The target is a yippee-like protein from asterids.

Target sequence: MDEFDQTPDVHFFLCRECRTHIALTQELLFTVLEYDLGIFRNTVNMDVEGDPRRHRIFDMRTAADASCTQCSRLLGCKLVVVPDETMFVQVGRFILDLRRLLLWDGSQILYAHTHSPVED

Starting minibinder: MTEEELIKEAIEALESAGIIKDAKKEDVELKKSRIRYPYNPIRKKRTRRFLEVRGKIKGQEFIVRIEL

Here is the predicted structure of the unmutated complex.
């Protein structure tokens, strides 16, 4: 299991359910905060569906479910087939639901989609 | 990467996701940009420089990170 240092100069996303570390913030290439969607270049601690028969097909694209390795919570998908690649949308990129993530911003843990502090 | 190219790519990404339609260059307001050189704790060093750009497109805030 990969684990990032939780220090002021390291920023990363965590699984909202179990707080497993998921991705450094610099891996988030594109996001629209109000739509809670992020396109990530790379992630850690993710299980990607490997069976092509279980991959989702939409439009001309195919994506594999991507889940947290520790709690199995579905966090989004990984692009497998992308005929019309762009700068951000390419094979191997992850599209994650920010509502299912937390963010360590260098000083505190926030909800990734609202940037509101987590209270517990 | 030029500002015009960045605007084009942001529009394409948002349209591909079904978030916006019929976006034009004038619909984009680029706000703040800064160069980031973040620490990579896996590699134990700073590895990549990014241009981080914040903006709005048809009222929707977006953040883009472009490797330099």

All structures and binding outcomes here are computed predictions, not measurements.

## Candidate 1: P38→N and Q60→N

Predicted binding by the variant with P38→N and Q60→N resembled that of the starting design, which remained the baseline. Asparagine at position 38, in the binder's first strand, rested against target Q26 as proline had. In the third strand, shortening Q60 reduced its packing against target Y35 to a light touch, with no apparent net cost.

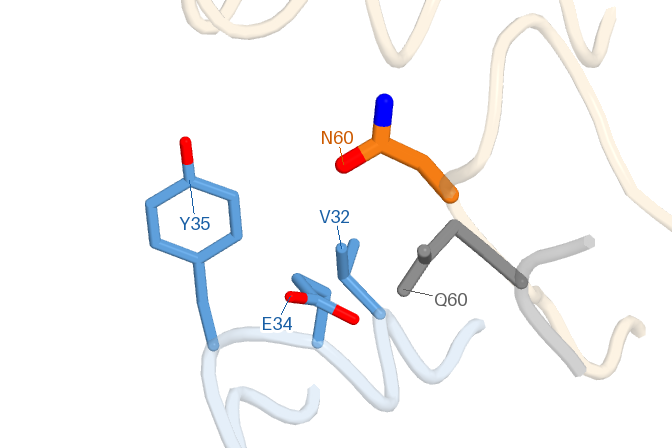
Q60→N near target V32, E34 and Y35, with the old side chain in gray, the new one in orange and target residues in blue. Each close-up shows one of several predicted models, with close polar atoms joined by dashes; a bond that most other predictions lack is treated as absent in the text.

## Candidate 2: E61→D and F62→Y

E61→D and F62→Y, when placed in the baseline, weakened predicted binding and were not kept. Binder E61 had made backbone hydrogen bonds with target L33 and E34, while F62 lay against target F30. An added hydroxyl may suit that nonpolar contact poorly, but the variant could not be placed reliably on the target, and either substitution could be responsible.

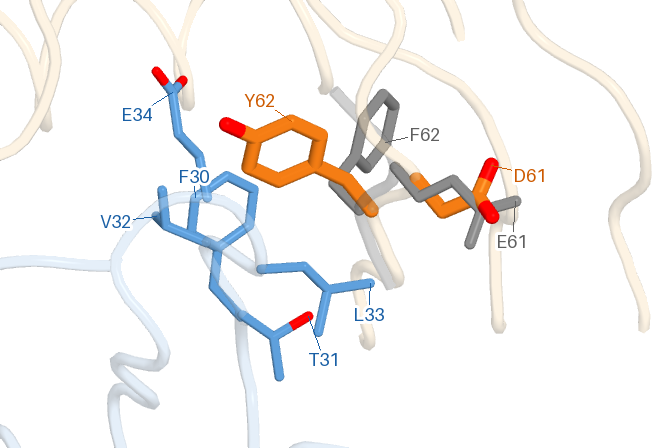
E61→D and F62→Y, with the target stretch from F30 to E34.

## Candidate 3: I63→R and V64→K

Modeling suggested that, with I63→R and V64→K, the binder lost affinity, so the baseline stood. In the third strand, I63 had paired its backbone with target T31 and packed against T31 and L33, while V64 met target F30 and F88. Two positive charges may be hard to accommodate on this largely nonpolar surface, though no dependable model of the complex emerged to show it.

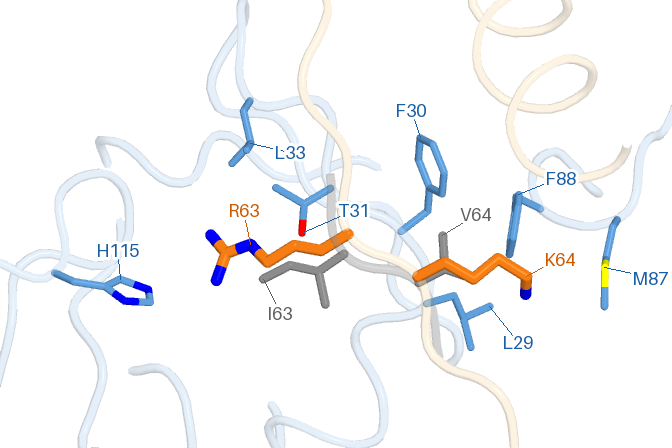
I63→R and V64→K, with target residues including F30, T31, L33 and F88.

## Candidate 4: R48→D and V64→Y

R48→D with V64→Y made no appreciable difference to predicted binding, and neither was carried forward. Tyrosine kept valine's contacts with target F30 and F88, suggesting room for a larger side chain. In the second strand, position 48 exchanged one like-charge neighbor for another: arginine had been near target R41, and aspartate was near target E27.

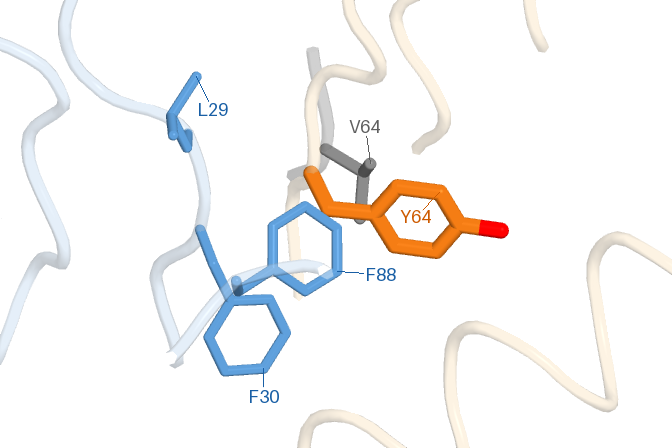
V64→Y beside target L29, F30 and F88.

## Candidate 5: P38→Y and E61→N

With P38→Y and E61→N, predicted binding improved greatly over the baseline. Tyrosine covered target T25 as well as Q26, where proline had reached only Q26. Binder N61 preserved the backbone pairing with target L33 and replaced an acid close to target E34 with a neutral amide that hydrogen-bonded to it. Binder R46 also gained a salt bridge to target D9.

Broader packing and relief of charge repulsion could both have helped, and their shares cannot be separated. This candidate became the baseline.

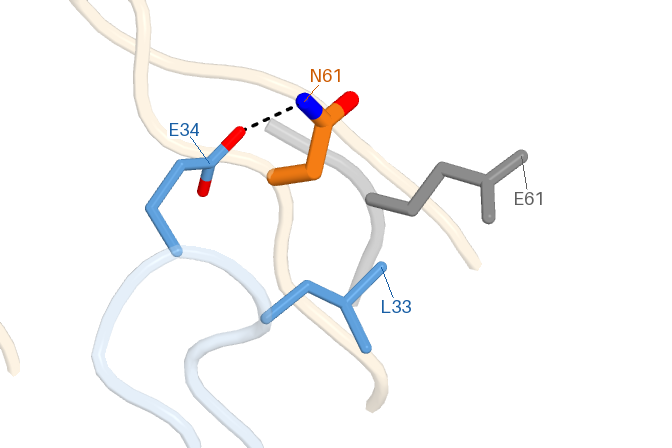
E61→N next to target L33 and E34.

## Candidate 6: I19→N and Y39→W

Predicted binding by the variant with I19→N and Y39→W fell far behind that of the baseline, and both loop substitutions were dropped. Binder I19 had nestled against target V32 and Y35. Binder Y39 had contacted target D9 and V10, with its backbone hydrogen-bonded to Q26. Asparagine may sacrifice hydrophobic packing and tryptophan may be too bulky, but without a reliable bound structure both explanations are tentative.

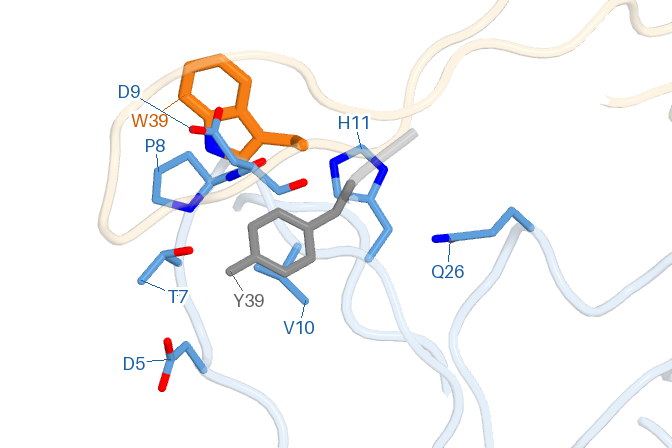
Y39→W overlaid on the earlier design's pose, with target residues including D9, V10, H11 and Q26.

## Candidate 7: S16→Y and R46→H

Introducing S16→Y and R46→H shifted predicted binding sharply for the worse, leaving the baseline in place. In the first helix, position 16 traded a backbone hydrogen bond to target R61 for packing against target R61 and V89. In a binder loop, histidine lost arginine's salt bridge to target D9 and found no lasting partner. The new packing may have been poor compensation for those polar interactions.

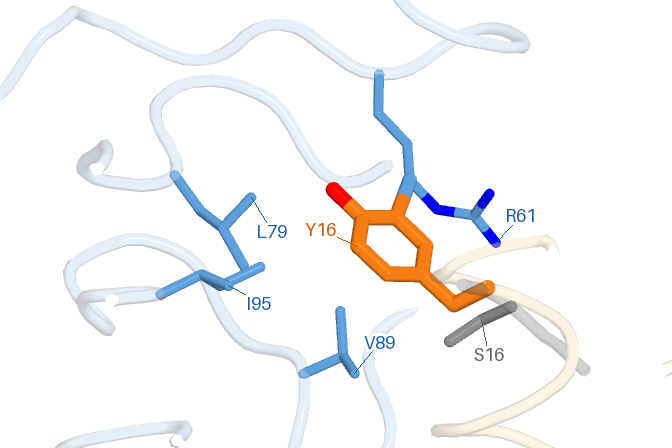
S16→Y among target R61, L79, V89 and I95.

## Candidate 8: V64→M

Modeling suggested that the binder gained affinity upon V64→M. Methionine touched the same target rings as valine, F30 and F88, but its longer, flexible side chain may fit them more closely. Neighboring binder R65 gained packing against target L28 and L29, although binder R46 lost its salt bridge to target D9. M64 joined the baseline.

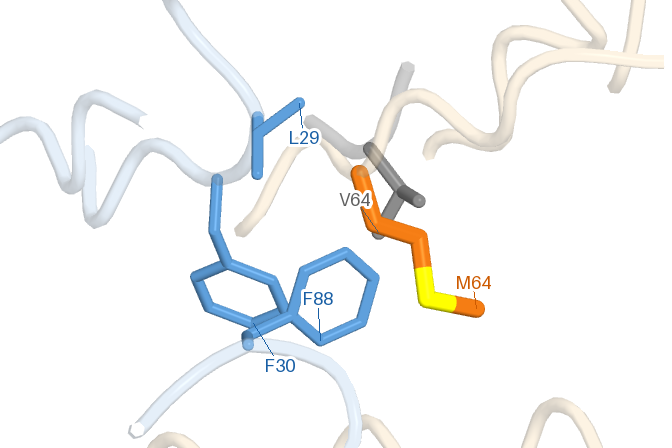
V64→M beside target L29, F30 and F88.

## Candidate 9: Y38→F and M64→E

Y38→F with M64→E gave a much worse predicted binder, which was set aside. The first substitution removed the hydroxyl from a ring lying against target T25 and Q26, and the second put a charge where methionine had met target F30 and F88. No trustworthy binding arrangement emerged, and this pair alone could not show which change mattered.

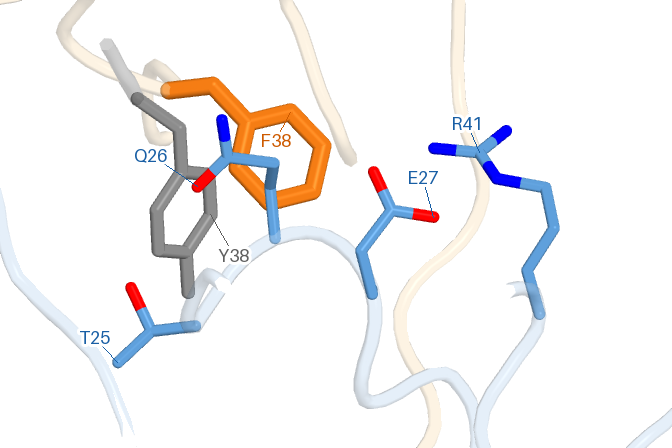
Y38→F overlaid on the earlier design's pose, with target T25, Q26, E27 and R41.

## Candidate 10: R48→E and R65→N

With R48→E and R65→N, predicted binding improved over the baseline. Binder R48 had formed a salt bridge with target E27 but sat near the positive target R41. Glutamate removed that repulsion and hydrogen-bonded to target Q26, at the price of a like charge near E27.

Binder N65 retained backbone pairing and packing with target L29 while giving up arginine's contacts with L28. With gains and losses mixed, the contacts do not single out a cause. Both substitutions were carried forward.

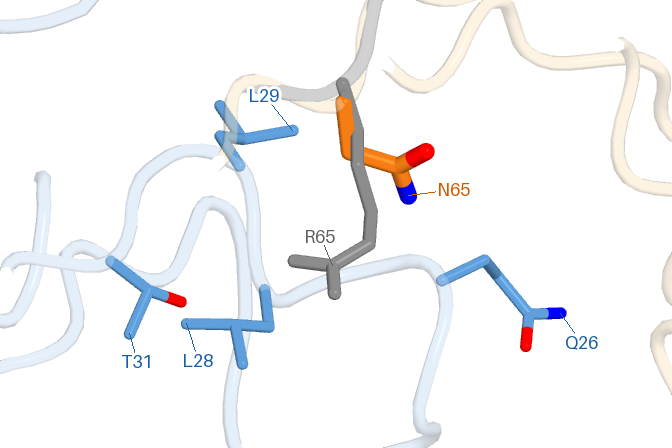
R65→N with target Q26, L28, L29 and T31.

## Candidate 11: Y38→T and P41→F

Predicted binding by the variant with Y38→T and P41→F trailed that of the baseline, so neither was kept. Threonine still reached target Q26 but no longer T25, while phenylalanine in the loop met the same target residues as proline, V10 and L24. Farther away, binder M1 and E9 lost contacts around target M87 and F88. Reduced coverage in either region could explain the decline.

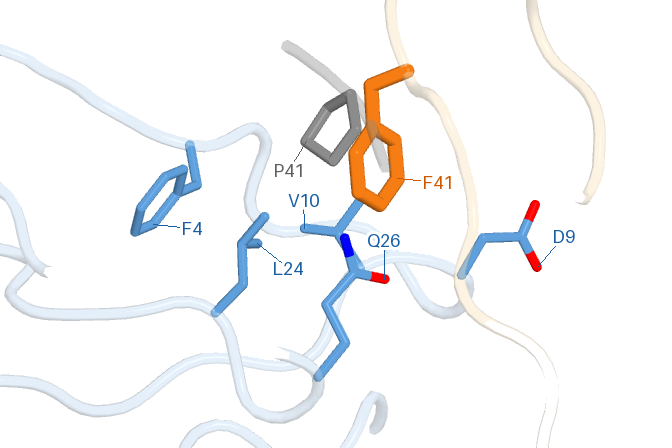
P41→F with target F4, D9, V10, L24 and Q26.

## Candidate 12: S16→A and I66→L

S16→A and I66→L, when placed in the baseline, left predicted binding about where it was and were not adopted. Alanine stayed against target V89 but lost serine's hydrogen bonds to target R61. Leucine kept target F88 and let go of M87, while binder A10 gained packing against target F30. The lost contacts appear dispensable, at least in this combination.

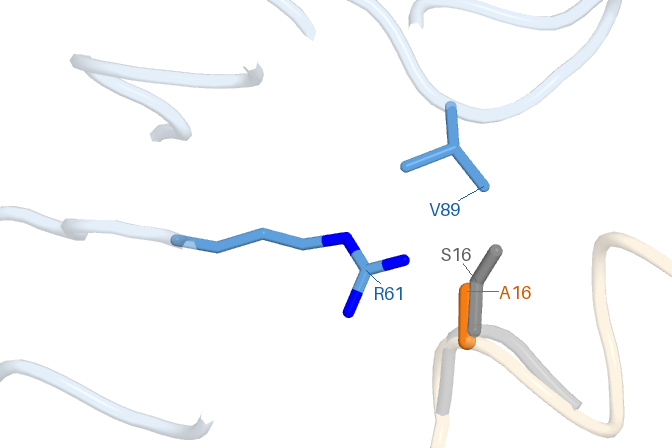
S16→A near target R61 and V89.

## Candidate 13: Y38→R and E67→L

Modeling suggested that the binder lost affinity upon Y38→R and E67→L, and the baseline stayed. Arginine kept target Q26 and hydrogen-bonded to target H11, but left T25. In the third strand, leucine only grazed target R41, where glutamate had formed a salt bridge. Binder I66 also came away from target M87 and F88. Together, these losses plausibly outweighed the new interactions.

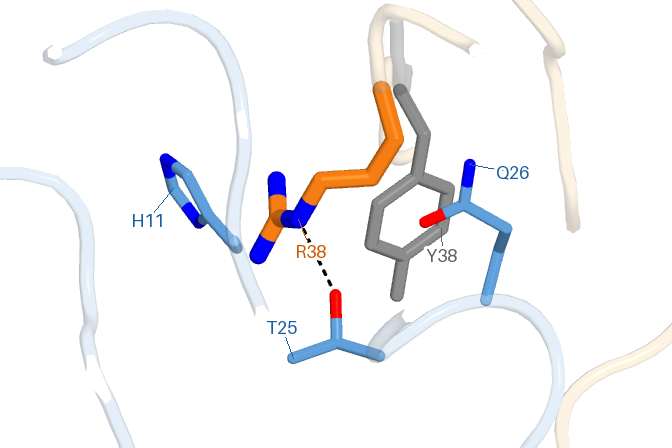
Y38→R with target H11, T25 and Q26.

## Candidate 14: A13→R

A13→R produced a far worse predicted binder and was discarded. Alanine in the first helix had sat against target F30 and F88. Arginine kept both contacts and hydrogen-bonded to the backbone of target L29, but binder M1 and E9 lost their hold on target M87. Accommodating a long, charged side chain at this aromatic patch probably disturbed the seating of the helix.

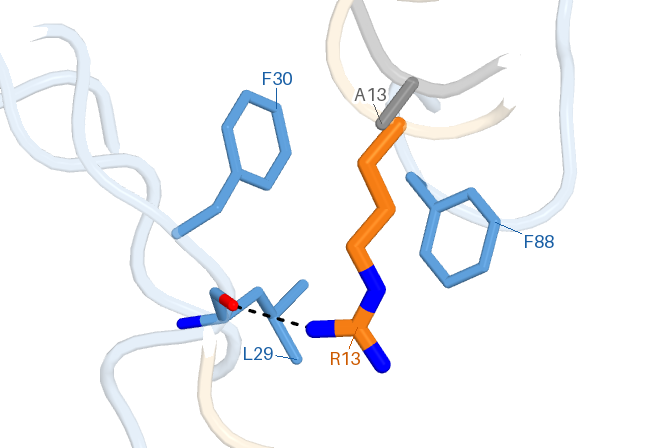
A13→R with target L29, F30 and F88, the old binder overlaid on the new pose.

## Candidate 15: A13→I

With A13→I, predicted binding held steady, and the baseline kept its alanine. Isoleucine extended the packing from target F30 and F88 to target I39 and V89, while binder E12 and S16 lost contacts along the helix. The site evidently tolerates some nonpolar bulk, though the gains and losses may have canceled.

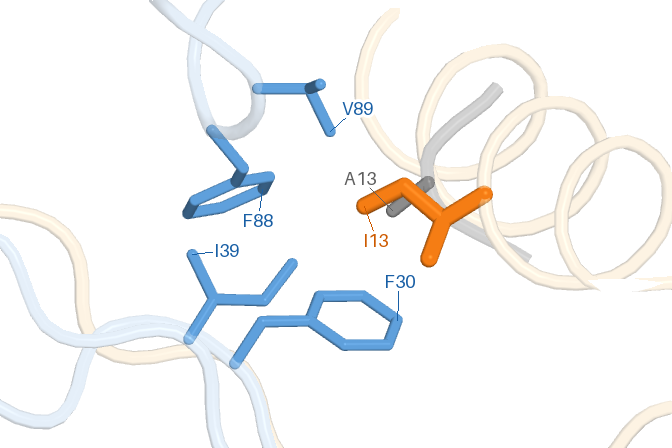
A13→I among target F30, I39, F88 and V89.

## Candidate 16: Q60→I

Predicted binding by the Q60→I variant was similar to that of the baseline, which was retained. Both side chains merely brushed target V32, E34 and Y35. Position 60 seems too peripheral for added hydrophobicity to help.

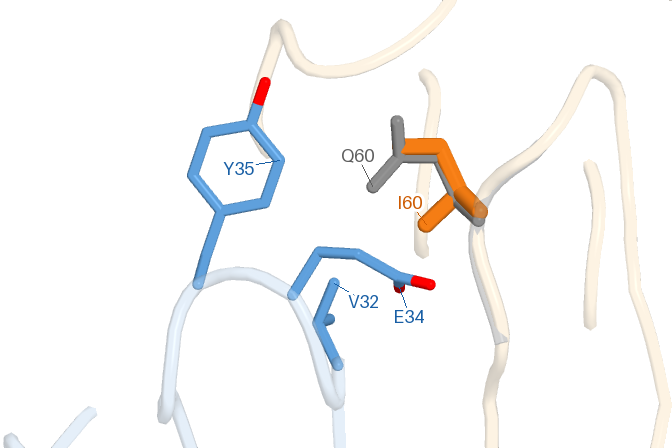
Q60→I near target V32, E34 and Y35.

## Candidate 17: M64→E

M64→E, placed alone in the baseline, left predicted binding essentially unchanged and was not kept. Glutamate still lay against target F30 and F88, perhaps through its methylene groups, and binder N65 gained hydrogen bonds to the target backbone at Q26 and L28. This tolerance suggests that the large loss in candidate 9 involved Y38→F or the combination, although the baseline then also differed at positions 48 and 65.

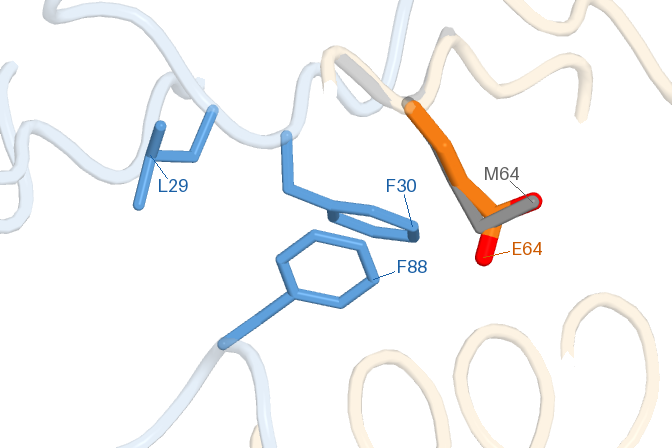
M64→E beside target L29, F30 and F88.

## Candidate 18: A10→T

Modeling suggested a large loss of affinity upon A10→T, so alanine stayed. Both residues made only glancing contact with target F30, which leaves the result unexplained. Threonine's branched side chain is less favorable in helices and might unsettle this one.

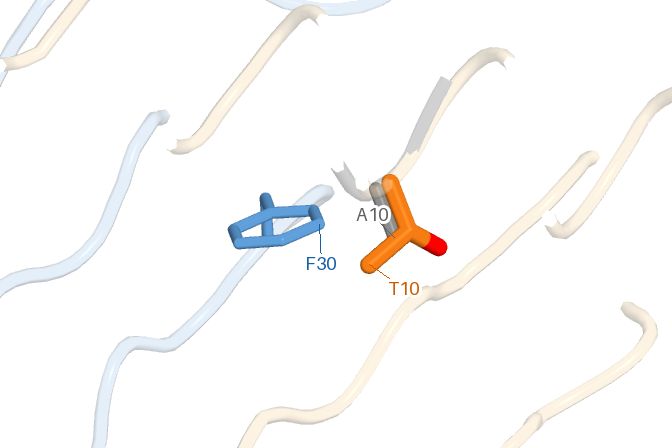
A10→T near target F30.

## The design and its target

The best design was candidate 10, carrying P38→Y, R48→E, E61→N, V64→M and R65→N. Its predicted binding ranked far above that of the start, and its interface was modeled with confidence.

Final sequence: MTEEELIKEAIEALESAGIIKDAKKEDVELKKSRIRYYYNPIRKKRTERFLEVRGKIKGQNFIMNIEL

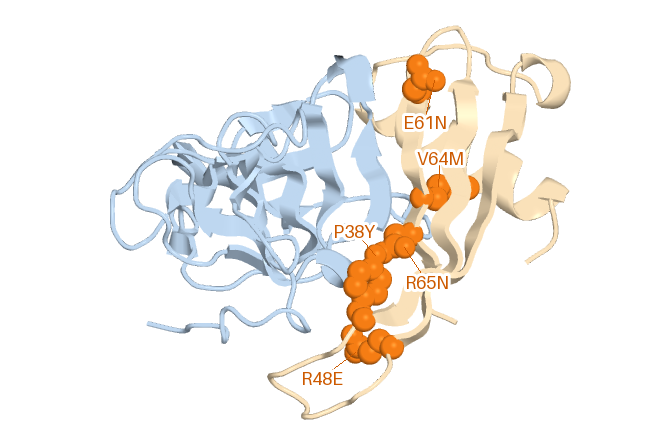
The whole final complex, with the target in pale blue, the binder in pale orange and side chains that differ from the start as orange spheres.

The predictions favor a binder that pairs its backbone at positions 61, 63 and 65 with target L33, T31 and L29, and covers the target's F30 and F88 patch with nonpolar residues: A13, L14, F62, M64 and I66. Methionine ranked above valine at 64, although that position also tolerated glutamate and, in a paired change, tyrosine. In the helix, the models favor alanine at 10 and alanine or isoleucine at 13.

Around this core, they favor binder Y38 over target T25 and Q26, a neutral amide at 61 beside target E34, and E48 together with N65. They also support keeping hydrophobic I19 against target V32 and Y35, and acidic E67 near target R41. All these preferences rest on paired substitutions and are less certain individually.

The clearest things to avoid are threonine at 10 and arginine at 13. The predictions also discourage positive charges at 63 and 64 together, and every candidate that replaced Y38 ranked lower, though each carried a second substitution.